# Mutating a minibinder against a biotin-requiring enzyme

The target is a biotin-requiring enzyme from Schwartzia succinivorans, possibly a single domain of it.

Target sequence: MRRIYLAAALLILTAAGGLLWRCMPVPVNAVVGGKVTWVIPKGSEVREGSELVRISTLTGGEIAAARSKTEGTVSEVCVREGDSIVSGAVVVRIDKK

Starting minibinder: NEEEAEERVLEVLLYMLEQFIEAGPRMPPETRARIAEDFLERALEALEKPEELTEEELQELEQEFLEAMTDAAWEAQLEEDQ

Predicted structure:
Amino acid sequence: MRRIYLAAALLILTAAGGLLWRCMPVPVNAVVGGKVTWVIPKGSEVREGSELVRISTLTGGEIAAARSKTEGTVSEVCVREGDSIVSGAVVVRIDKK
Amino acid sequence: NEEEAEERVLEVLLYMLEQFIEAGPRMPPETRARIAEDFLERALEALEKPEELTEEELQELEQEFLEAMTDAAWEAQLEEDQ
């Protein structure tokens, strides 16, 4: 009796923890560094491959420093136009769909 | 003049190399090697006649390389399925 109740509670807690982990915003890291020229607005919908942050290059062009790996909505924007970022910096967080 | 054109091309190539080195941890070894070979080929070609490259052509060379590099890194991130 008590062991069955404990087993059921453990299964529920495990399922709840796994579900909560899946709902957490996913950080997106910059591949390269540079001066931010454009950043996607918070609340924007994105899909796989959507550009999130662009940076300027030495010659004055732009490249995408970060792209979304998943479909979802931009929950947090960690950088602003004019900021300097480094490779590996977290720039955006996505609420996975 | 020719010396000034060469210095400008070298400046851009060094910038591209710096970015490639920084992006390296985000690329698989085979991809890094392929991108490094592409960089070397582009660099040697650009340095043969640096005065013949317009600023627009130099920007295009920079853009194409950096985009190829960042696309490769992003594709590697997609394969890290979670």
């Amino acid at each position: 009796m008590r062991r069955i109740y404990l087993a059921a509670a453990l299964l529920i807690l495990t399922a709840a923890g796994g579900l909560l982990w899946r709902c957490m915003p996913v950080p997106v890291n910059a591949v390269v560094g540079g001066k931010v020229t454009w950043v996607i607005p918070k609340g924007s919908e994105v899909r796989e491959g959507s550009e999130l942050v662009r940076i300027s290059t030495l010659t004055g062009g732009e490249i995408a420093a970060a792209r979304s790996k998943t479909e979802g909505t931009v929950s947090e924007v960690c950088v602003r136009e004019g900021d300097s970022i480094v490779s590996g910096a977290v720039v955006v967080r996505i609420d996975k769909k | 003049n020719e010396e000034e054109a060469e210095e400008r091309v070298l400046e851009v190539l060094l910038y591209m190399l710096e970015q490639f080195i920084e992006a390296g941890p985000r690329m698989p070894p085979e991809t890094r090697a392929r991108i490094a070979e592409d960089f070397l080929e582009r660099a040697l070609e650009a340095l043969e006649k640096p005065e013949e490259l317009t600023e627009e052509e130099l920007q295009e060379l920079e853009q194409e390389f950096l985009e190829a590099m960042t696309d490769a890194a992003w594709e590697a991130q997609l394969e890290e399925d979670q």

All structures and effects described here are computed predictions, not measurements, and real binding may differ.

## Helices 1 and 3 across the target site

The first mutant combines p.Tyr15Leu and p.Gln19Tyr in helix 1 with p.Gln63Lys in helix 3, and is predicted to weaken binding greatly. In the starting binder, Tyr15 rests on target Thr57 and Leu58, while Gln19 and Gln63 hydrogen-bond to the backbone of target Gly33 and Glu62, respectively. The mutant cannot be placed reliably on the target, and the loss cannot be traced to one mutation. The starting design remains the running best.

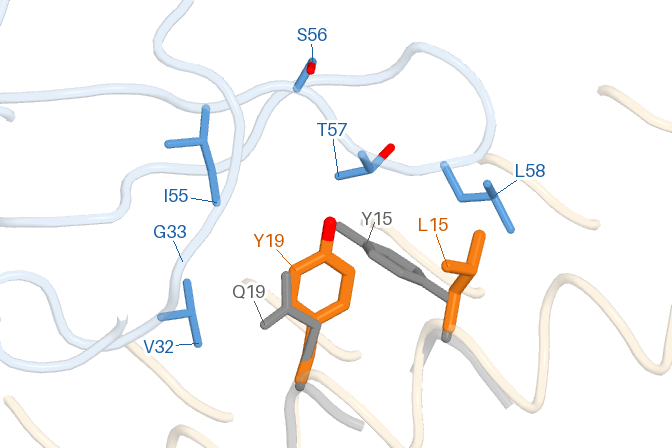
Mutations p.Tyr15Leu and p.Gln19Tyr laid onto the earlier pose near target Val32, Gly33, Thr57 and Leu58, with old side chains gray, new ones orange and target residues blue. Throughout, dashed lines are the polar contacts of just the one model drawn; only those that persist from model to model count as bonds in the text.

With p.Glu22Gln in helix 1, the predicted effect is neutral, and the mutation is not kept. Both residues hydrogen-bond to target Ser87 through the binder's backbone, which probably explains why the side chain's charge is dispensable.

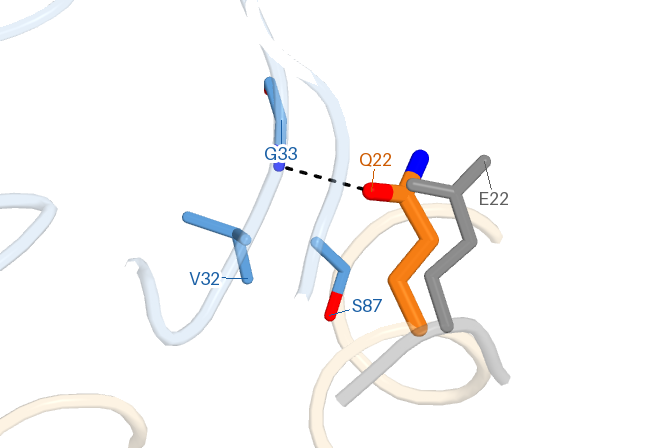
Mutation p.Glu22Gln beside target Val32, Gly33 and Ser87.

Under p.Trp74Gly in helix 3, the modelled interaction gets weaker. The tryptophan lies against target Glu48, Gly49 and Arg67 and hydrogen-bonds to the backbone of target Ser68, whereas glycine only grazes target Lys69. Binder Thr70 and Leu78 also lose packing. Removing the ring probably leaves this surface uncovered, and glycine may loosen the helix too.

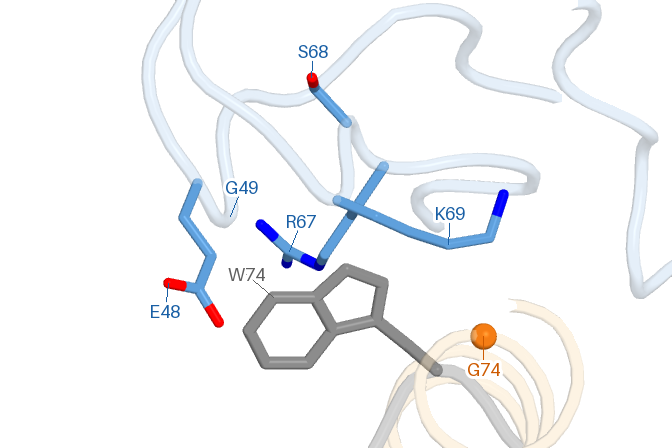
Mutation p.Trp74Gly near target Glu48, Gly49, Arg67, Ser68 and Lys69.

For p.Glu11Asp, p.Ala23Arg and p.Glu62Ala together, the predicted effect is strongly negative, and no dependable pose emerges. In the running best, Glu11 leans on target Leu58, and Ala23 skims target Val31, Val32 and Ser87. Binder Glu62, in helix 3, hydrogen-bonds to target Thr57 and Thr59 and to the backbone of target Leu58 and Thr59. Alanine cannot supply these bonds, making it a plausible culprit, although the bulky arginine or shorter aspartate could contribute.

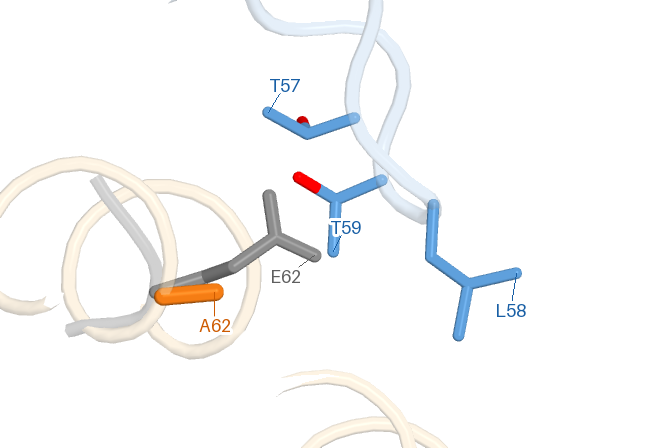
Mutation p.Glu62Ala laid onto the earlier pose beside target Thr57, Leu58 and Thr59.

## Helix 3 and the neighbouring strands and loops

The mutation p.Thr70Phe is predicted to weaken binding sharply. Threonine sits against target Val32, whereas phenylalanine meets target Val31 and Ala64. Binder Gln19 loses its bond to target Gly33, and binder Ala73 loses contact with target Val31. The ring suits these nonpolar partners chemically, but may be too large to let the helices settle.

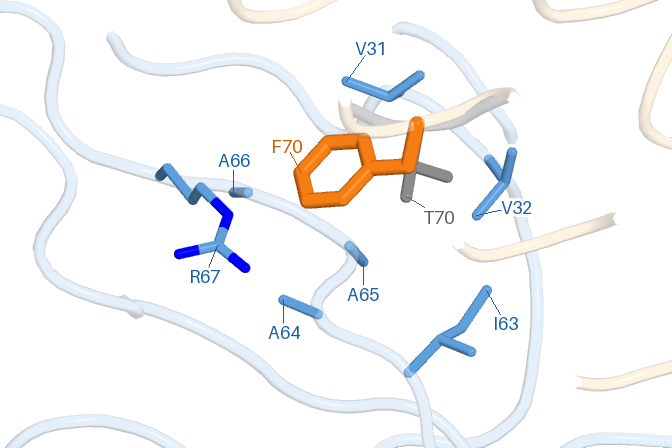
Mutation p.Thr70Phe among target Val31, Val32, Ile63 and Ala64.

When p.Gln59Val, p.Leu66Gly and p.Leu78Phe are combined in helix 3, the modelled interaction gets much weaker. Valine retains contact with target Thr59 but cannot make glutamine's hydrogen bond to its backbone. Phenylalanine meets target Glu48 and Lys69, as Leu78 does. Glycine gives up nearly all of Leu66's packing against target Thr57 and Ile63, and binder Tyr15 and Glu62 also lose interactions with that threonine. A cavity at binder position 66 is a reasonable explanation, though it is not tested separately.

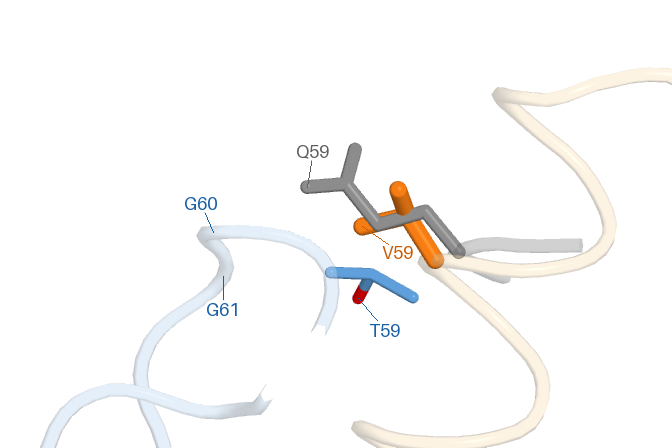
Mutation p.Gln59Val beside target Thr59, Gly60 and Gly61.

The combination of p.Glu22Gln, p.Leu44Glu and p.Trp74Phe is predicted to strengthen binding, and becomes the running best. Binder Gln22 keeps the backbone bond to target Ser87, and position 44, in helix 2, has no persistent target contact with either residue. The phenylalanine leaves tryptophan's partners Glu48, Gly49 and Ser68 to lie on target Val31, Ala64, Ala65, Ala66 and Arg67. Binder Thr70 gains contact with target Val31, while binder Asp71 loses its salt bridge to target Arg67.

The smaller ring may fit this largely nonpolar patch better. However, although p.Glu22Gln is neutral alone, the contributions of the other two mutations cannot be separated.

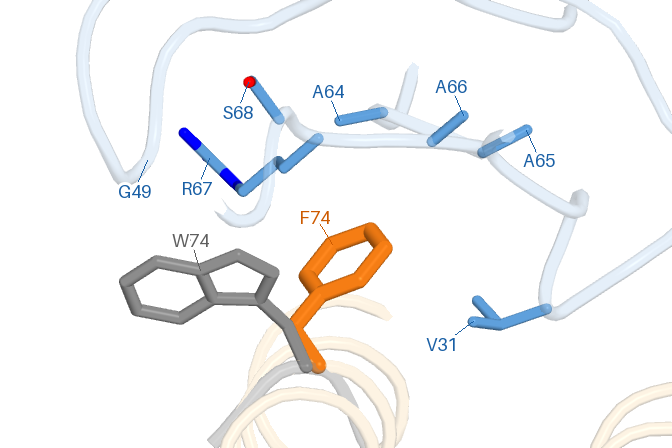
Mutation p.Trp74Phe beside target Val31 and the stretch from Ala64 to Ser68.

Adding p.Gln59Lys leaves predicted binding about the same, so it is not retained. Lysine still packs against target Thr59 but lacks glutamine's hydrogen bond to that residue's backbone. The bond therefore seems to matter little, at least when a long side chain preserves the packing.

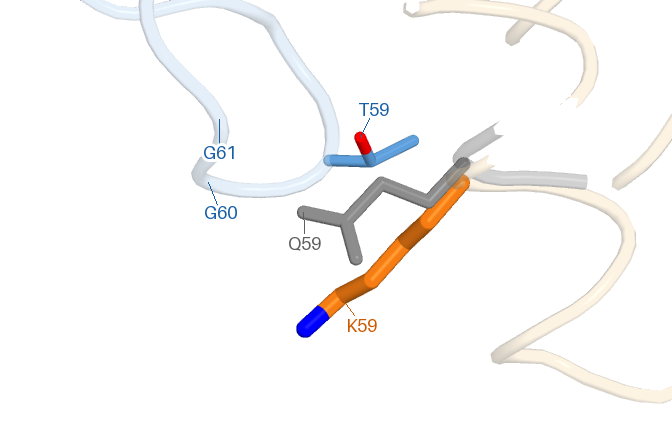
Mutation p.Gln59Lys near target Thr59, Gly60 and Gly61.

The predicted effect of p.Gln77Glu is negative. Glutamine hydrogen-bonds to the backbone of target Asn29, while glutamate, which lacks the amide donor, only brushes target Lys69. Binder Arg26 gains bonds to the backbone of target Asn29 and Ala30, but Gln22 loses its bond to target Ser87, and Phe74 shifts from target Val31 and Ala64 towards Gly49. The cost may come from this wider rearrangement as well as from the lost bond.

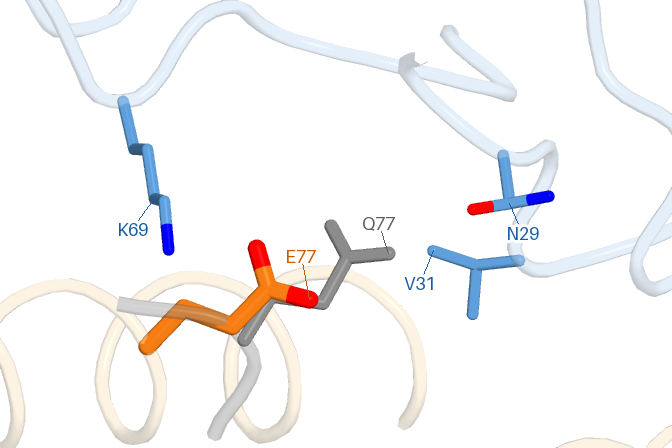
Mutation p.Gln77Glu near target Asn29, Val31 and Lys69.

Together, p.Ala23Leu, p.Leu66Ile and p.Met69Asn make the modelled interaction weaker. In helix 1, Leu23 turns alanine's glancing contact with target Val31 and Val32 into full packing. In helix 3, Ile66 keeps target Ile63 but loses Thr57, and Asn69 gives up methionine's slight contact with target Val32. The hydrogen bonds from binder Gln19 to target Gly33 and from binder Gln22 to target Ser87 also disappear. The added packing does not appear to offset these losses, though no single mutation can be blamed.

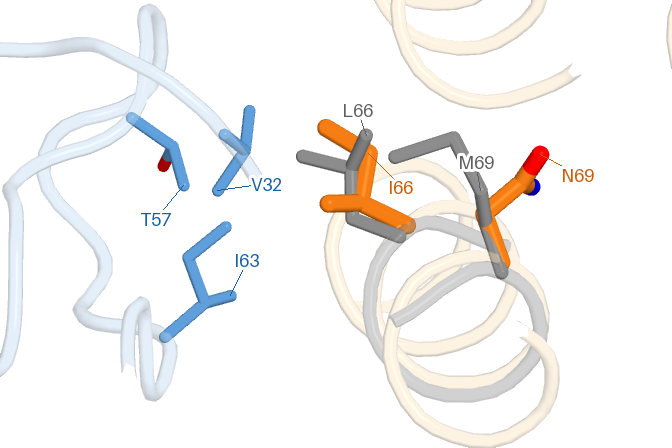
Mutations p.Leu66Ile and p.Met69Asn near target Val32, Thr57 and Ile63.

A large negative effect is predicted for p.Phe74Glu. Glutamate still touches target Val31 and Arg67, and hydrogen-bonds to the arginine's backbone, but it abandons target Ala64, Ala65 and Ala66. Binder Leu66 also loses contact with target Thr57. A carboxylate is costly to remove from water and covers nonpolar surface poorly. Taken with the glycine mutant, this suggests that binder position 74 needs a substantial hydrophobic side chain.

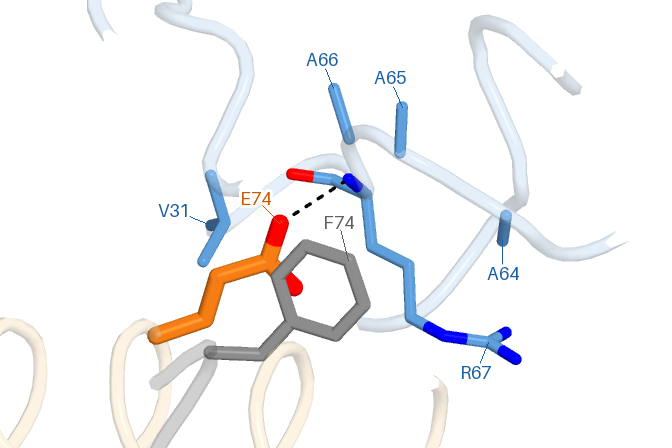
Mutation p.Phe74Glu beside target Val31, Ala64, Ala65, Ala66 and Arg67.

## Helix 1 at the target's Val32 loop

With p.Gln19Met, the modelled interaction gets stronger, and this mutant becomes the running best. Glutamine's hydrogen bond to the backbone of target Gly33 gives way to methionine packing on target Val32, and binder Gln22 gains packing against target Ser87. Methionine has a similar reach and flexibility to glutamine but is nonpolar. Covering the valine is probably worth more here than a hydrogen bond that must compete with water.

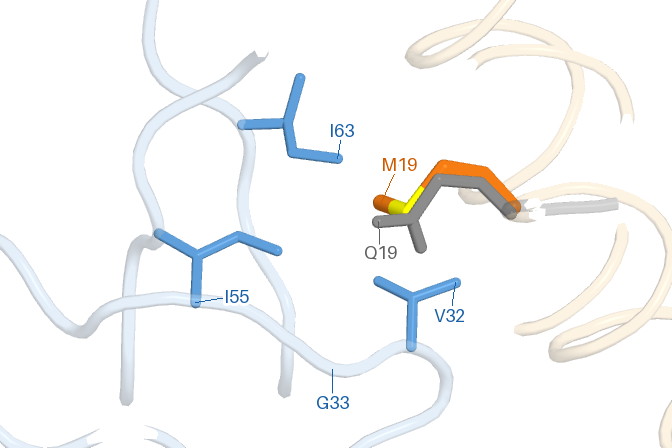
Mutation p.Gln19Met among target Val32, Gly33, Ile55 and Ile63.

## The target's Thr59 loop and the edges of the interface

A mutant carrying p.Glu4Gln, p.Glu41Arg and p.Gln59Lys has a neutral predicted effect and is set aside. Binder positions 4, in helix 1, and 41, in helix 2, make no lasting target contact before or after, which may explain the tolerance of altered charge. Lys59 again keeps the packing on target Thr59 without the hydrogen bond, and binder Thr70 loses contact with target Val31.

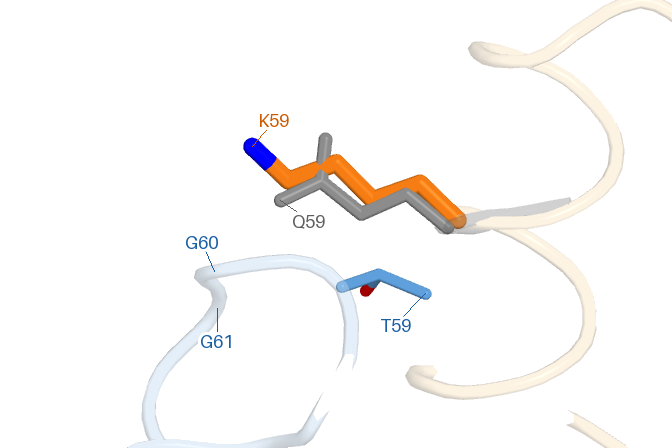
Mutation p.Gln59Lys, from the mutant including p.Glu41Arg, near target Thr59, Gly60 and Gly61.

Combining p.Glu4Gln and p.Gln59Lys with p.Ala68Ser neither strengthens nor weakens predicted binding appreciably. Binder position 68 lies in helix 3 but does not engage the target as alanine or serine, and the other two mutations behave as before. Binder Arg26 loses a hydrogen bond to target Ser87 without evident cost, and the running best stands.

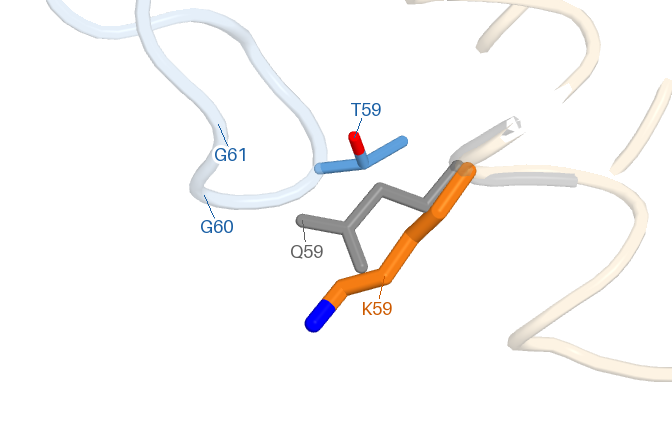
Mutation p.Gln59Lys, from the mutant including p.Glu4Gln and p.Ala68Ser, near target Thr59, Gly60 and Gly61.

The modelled interaction is essentially unchanged by p.Leu40Glu, p.Gln59Lys and p.Ala68Ser, and none is carried forward. Binder positions 40, in helix 2, and 68 stay clear of the target, while Lys59 rests on target Thr59. Simply exchanging a helix 2 leucine for glutamate thus brings no evident gain in this combination.

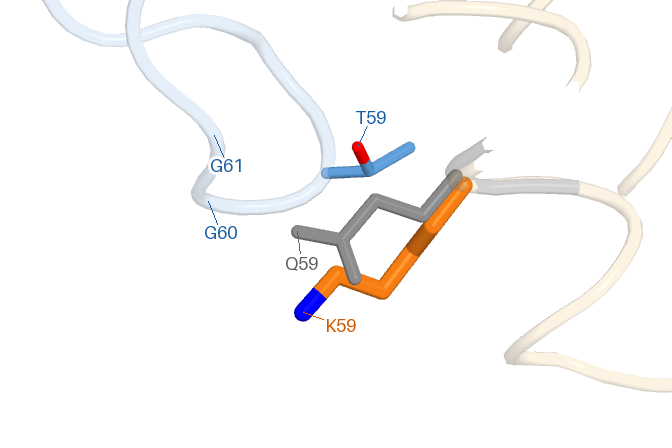
Mutation p.Gln59Lys, from the mutant including p.Leu40Glu, near target Thr59, Gly60 and Gly61.

For p.Val12Ile, p.Tyr15His and p.Arg26Ile, all in helix 1, the predicted effect is neutral. Ile12 meets target Thr59 as valine does, His15 keeps target Leu58 but loses Thr57, and Ile26 keeps target Val31 without arginine's bond to Ser87. Binder Gln22 also lets go of target Ser87, while binder Gln77 gains a bond to the backbone of target Asn29 and packing on Val31. Gains and losses may balance, and the running best is retained.

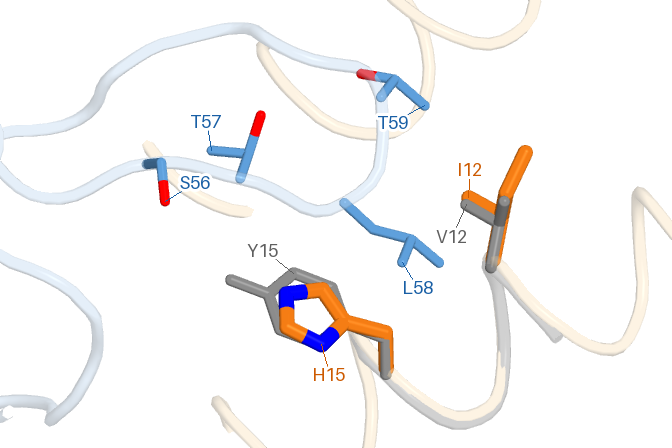
Mutations p.Tyr15His and p.Val12Ile beside target Ser56, Thr57, Leu58 and Thr59.

The set p.Glu11Ser, p.Glu62Gln and p.Leu66Thr is predicted to weaken binding. Serine hardly reaches target Leu58, on which Glu11 packs. Binder Gln62 still hydrogen-bonds to target Thr57 and Thr59, but loses the bonds to the backbone of Leu58 and Thr59, where a carboxylate is well suited to accept from NH groups. Binder Thr66 keeps target Ile63 and loses Thr57. Each mutation loosens contact with this short segment, so any or all could be responsible.

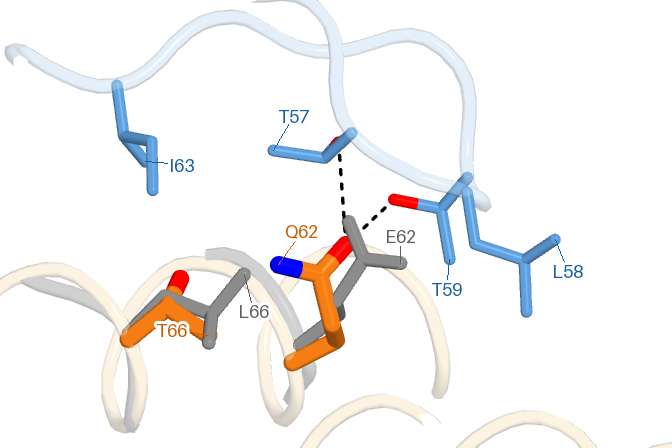
Mutations p.Glu62Gln and p.Leu66Thr near target Thr57, Leu58, Thr59 and Ile63.

Tried on the Met19 running best, p.Gln77Glu leaves predicted binding about level and is not adopted. Here glutamine only grazes target Asn29, Val31 and Lys69, and glutamate packs against that lysine. Binder Arg26 trades its bond to target Ser87 for one to the backbone of Asn29. The contrast with the earlier result may arise because Gln77 now has no hydrogen bond to lose and Phe74 keeps its contacts.

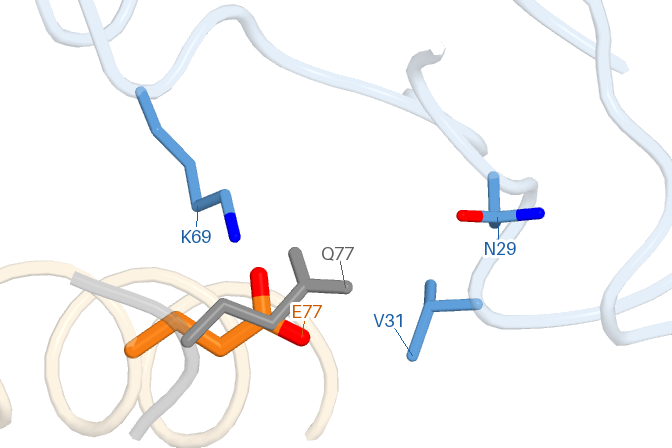
Mutation p.Gln77Glu in the Met19 design, near target Asn29, Val31 and Lys69.

With p.Leu58Lys in the binder's helix 3, the modelled interaction holds steady, and the running best is unchanged. The leucine has no regular target partner, and lysine just reaches target Thr59, so the position appears peripheral. Binder Arg26 again loses its bond to target Ser87 without apparent penalty.

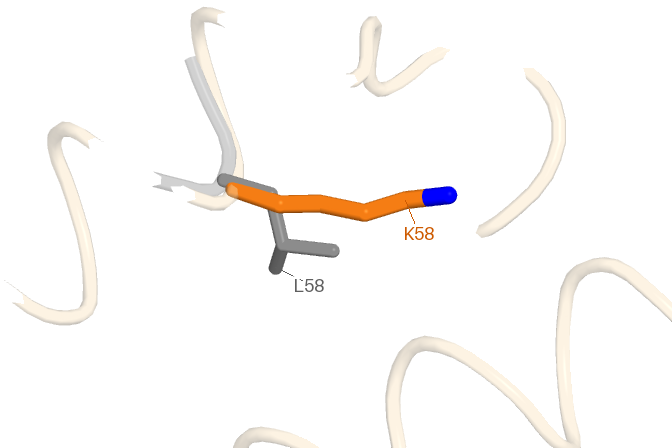
Mutation p.Leu58Lys, with no target residue close enough to be drawn.

## The interface as a whole

The best design overall carries p.Gln19Met, p.Glu22Gln, p.Leu44Glu and p.Trp74Phe. It is predicted to bind much more strongly than the starting design, and its interface is modelled with confidence.

Final sequence: NEEEAEERVLEVLLYMLEMFIQAGPRMPPETRARIAEDFLERAEEALEKPEELTEEELQELEQEFLEAMTDAAFEAQLEEDQ

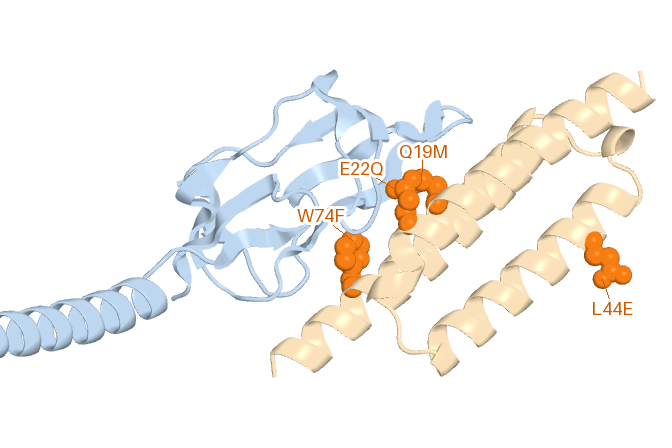
The final complex, with the target pale blue, the binder pale orange and side chains that differ from the start as orange spheres.

The predictions favor a binder that covers the target's nonpolar surface with side chains of fitting size. They prefer an aromatic ring at binder position 74, with phenylalanine spanning target Val31 and Ala64 to Arg67, and methionine at position 19 against target Val32. Between these, position 70 does far better as the compact threonine than as phenylalanine.

Around target Thr57 to Thr59, the predictions favor keeping binder Glu62 as a hydrogen-bond acceptor and Leu66 as a hydrophobic link between target Thr57 and Ile63. Every mutant altering either fares worse, although each also carries other mutations. Binder Glu11, Val12 and Tyr15 flank this segment, and the latter two tolerate isoleucine and histidine in the one combination tried.

The predictions argue against glycine or glutamate at binder position 74 and a bulky ring at 70, and show no benefit from glutamate at 77. They are largely indifferent to the changes tried at binder positions 4, 40, 41, 58 and 68, and to lysine at 59, so they favor concentrating on the packing around target Val31 and Val32 while preserving the hydrogen bonds at the target's Thr59 loop made by binder Glu62.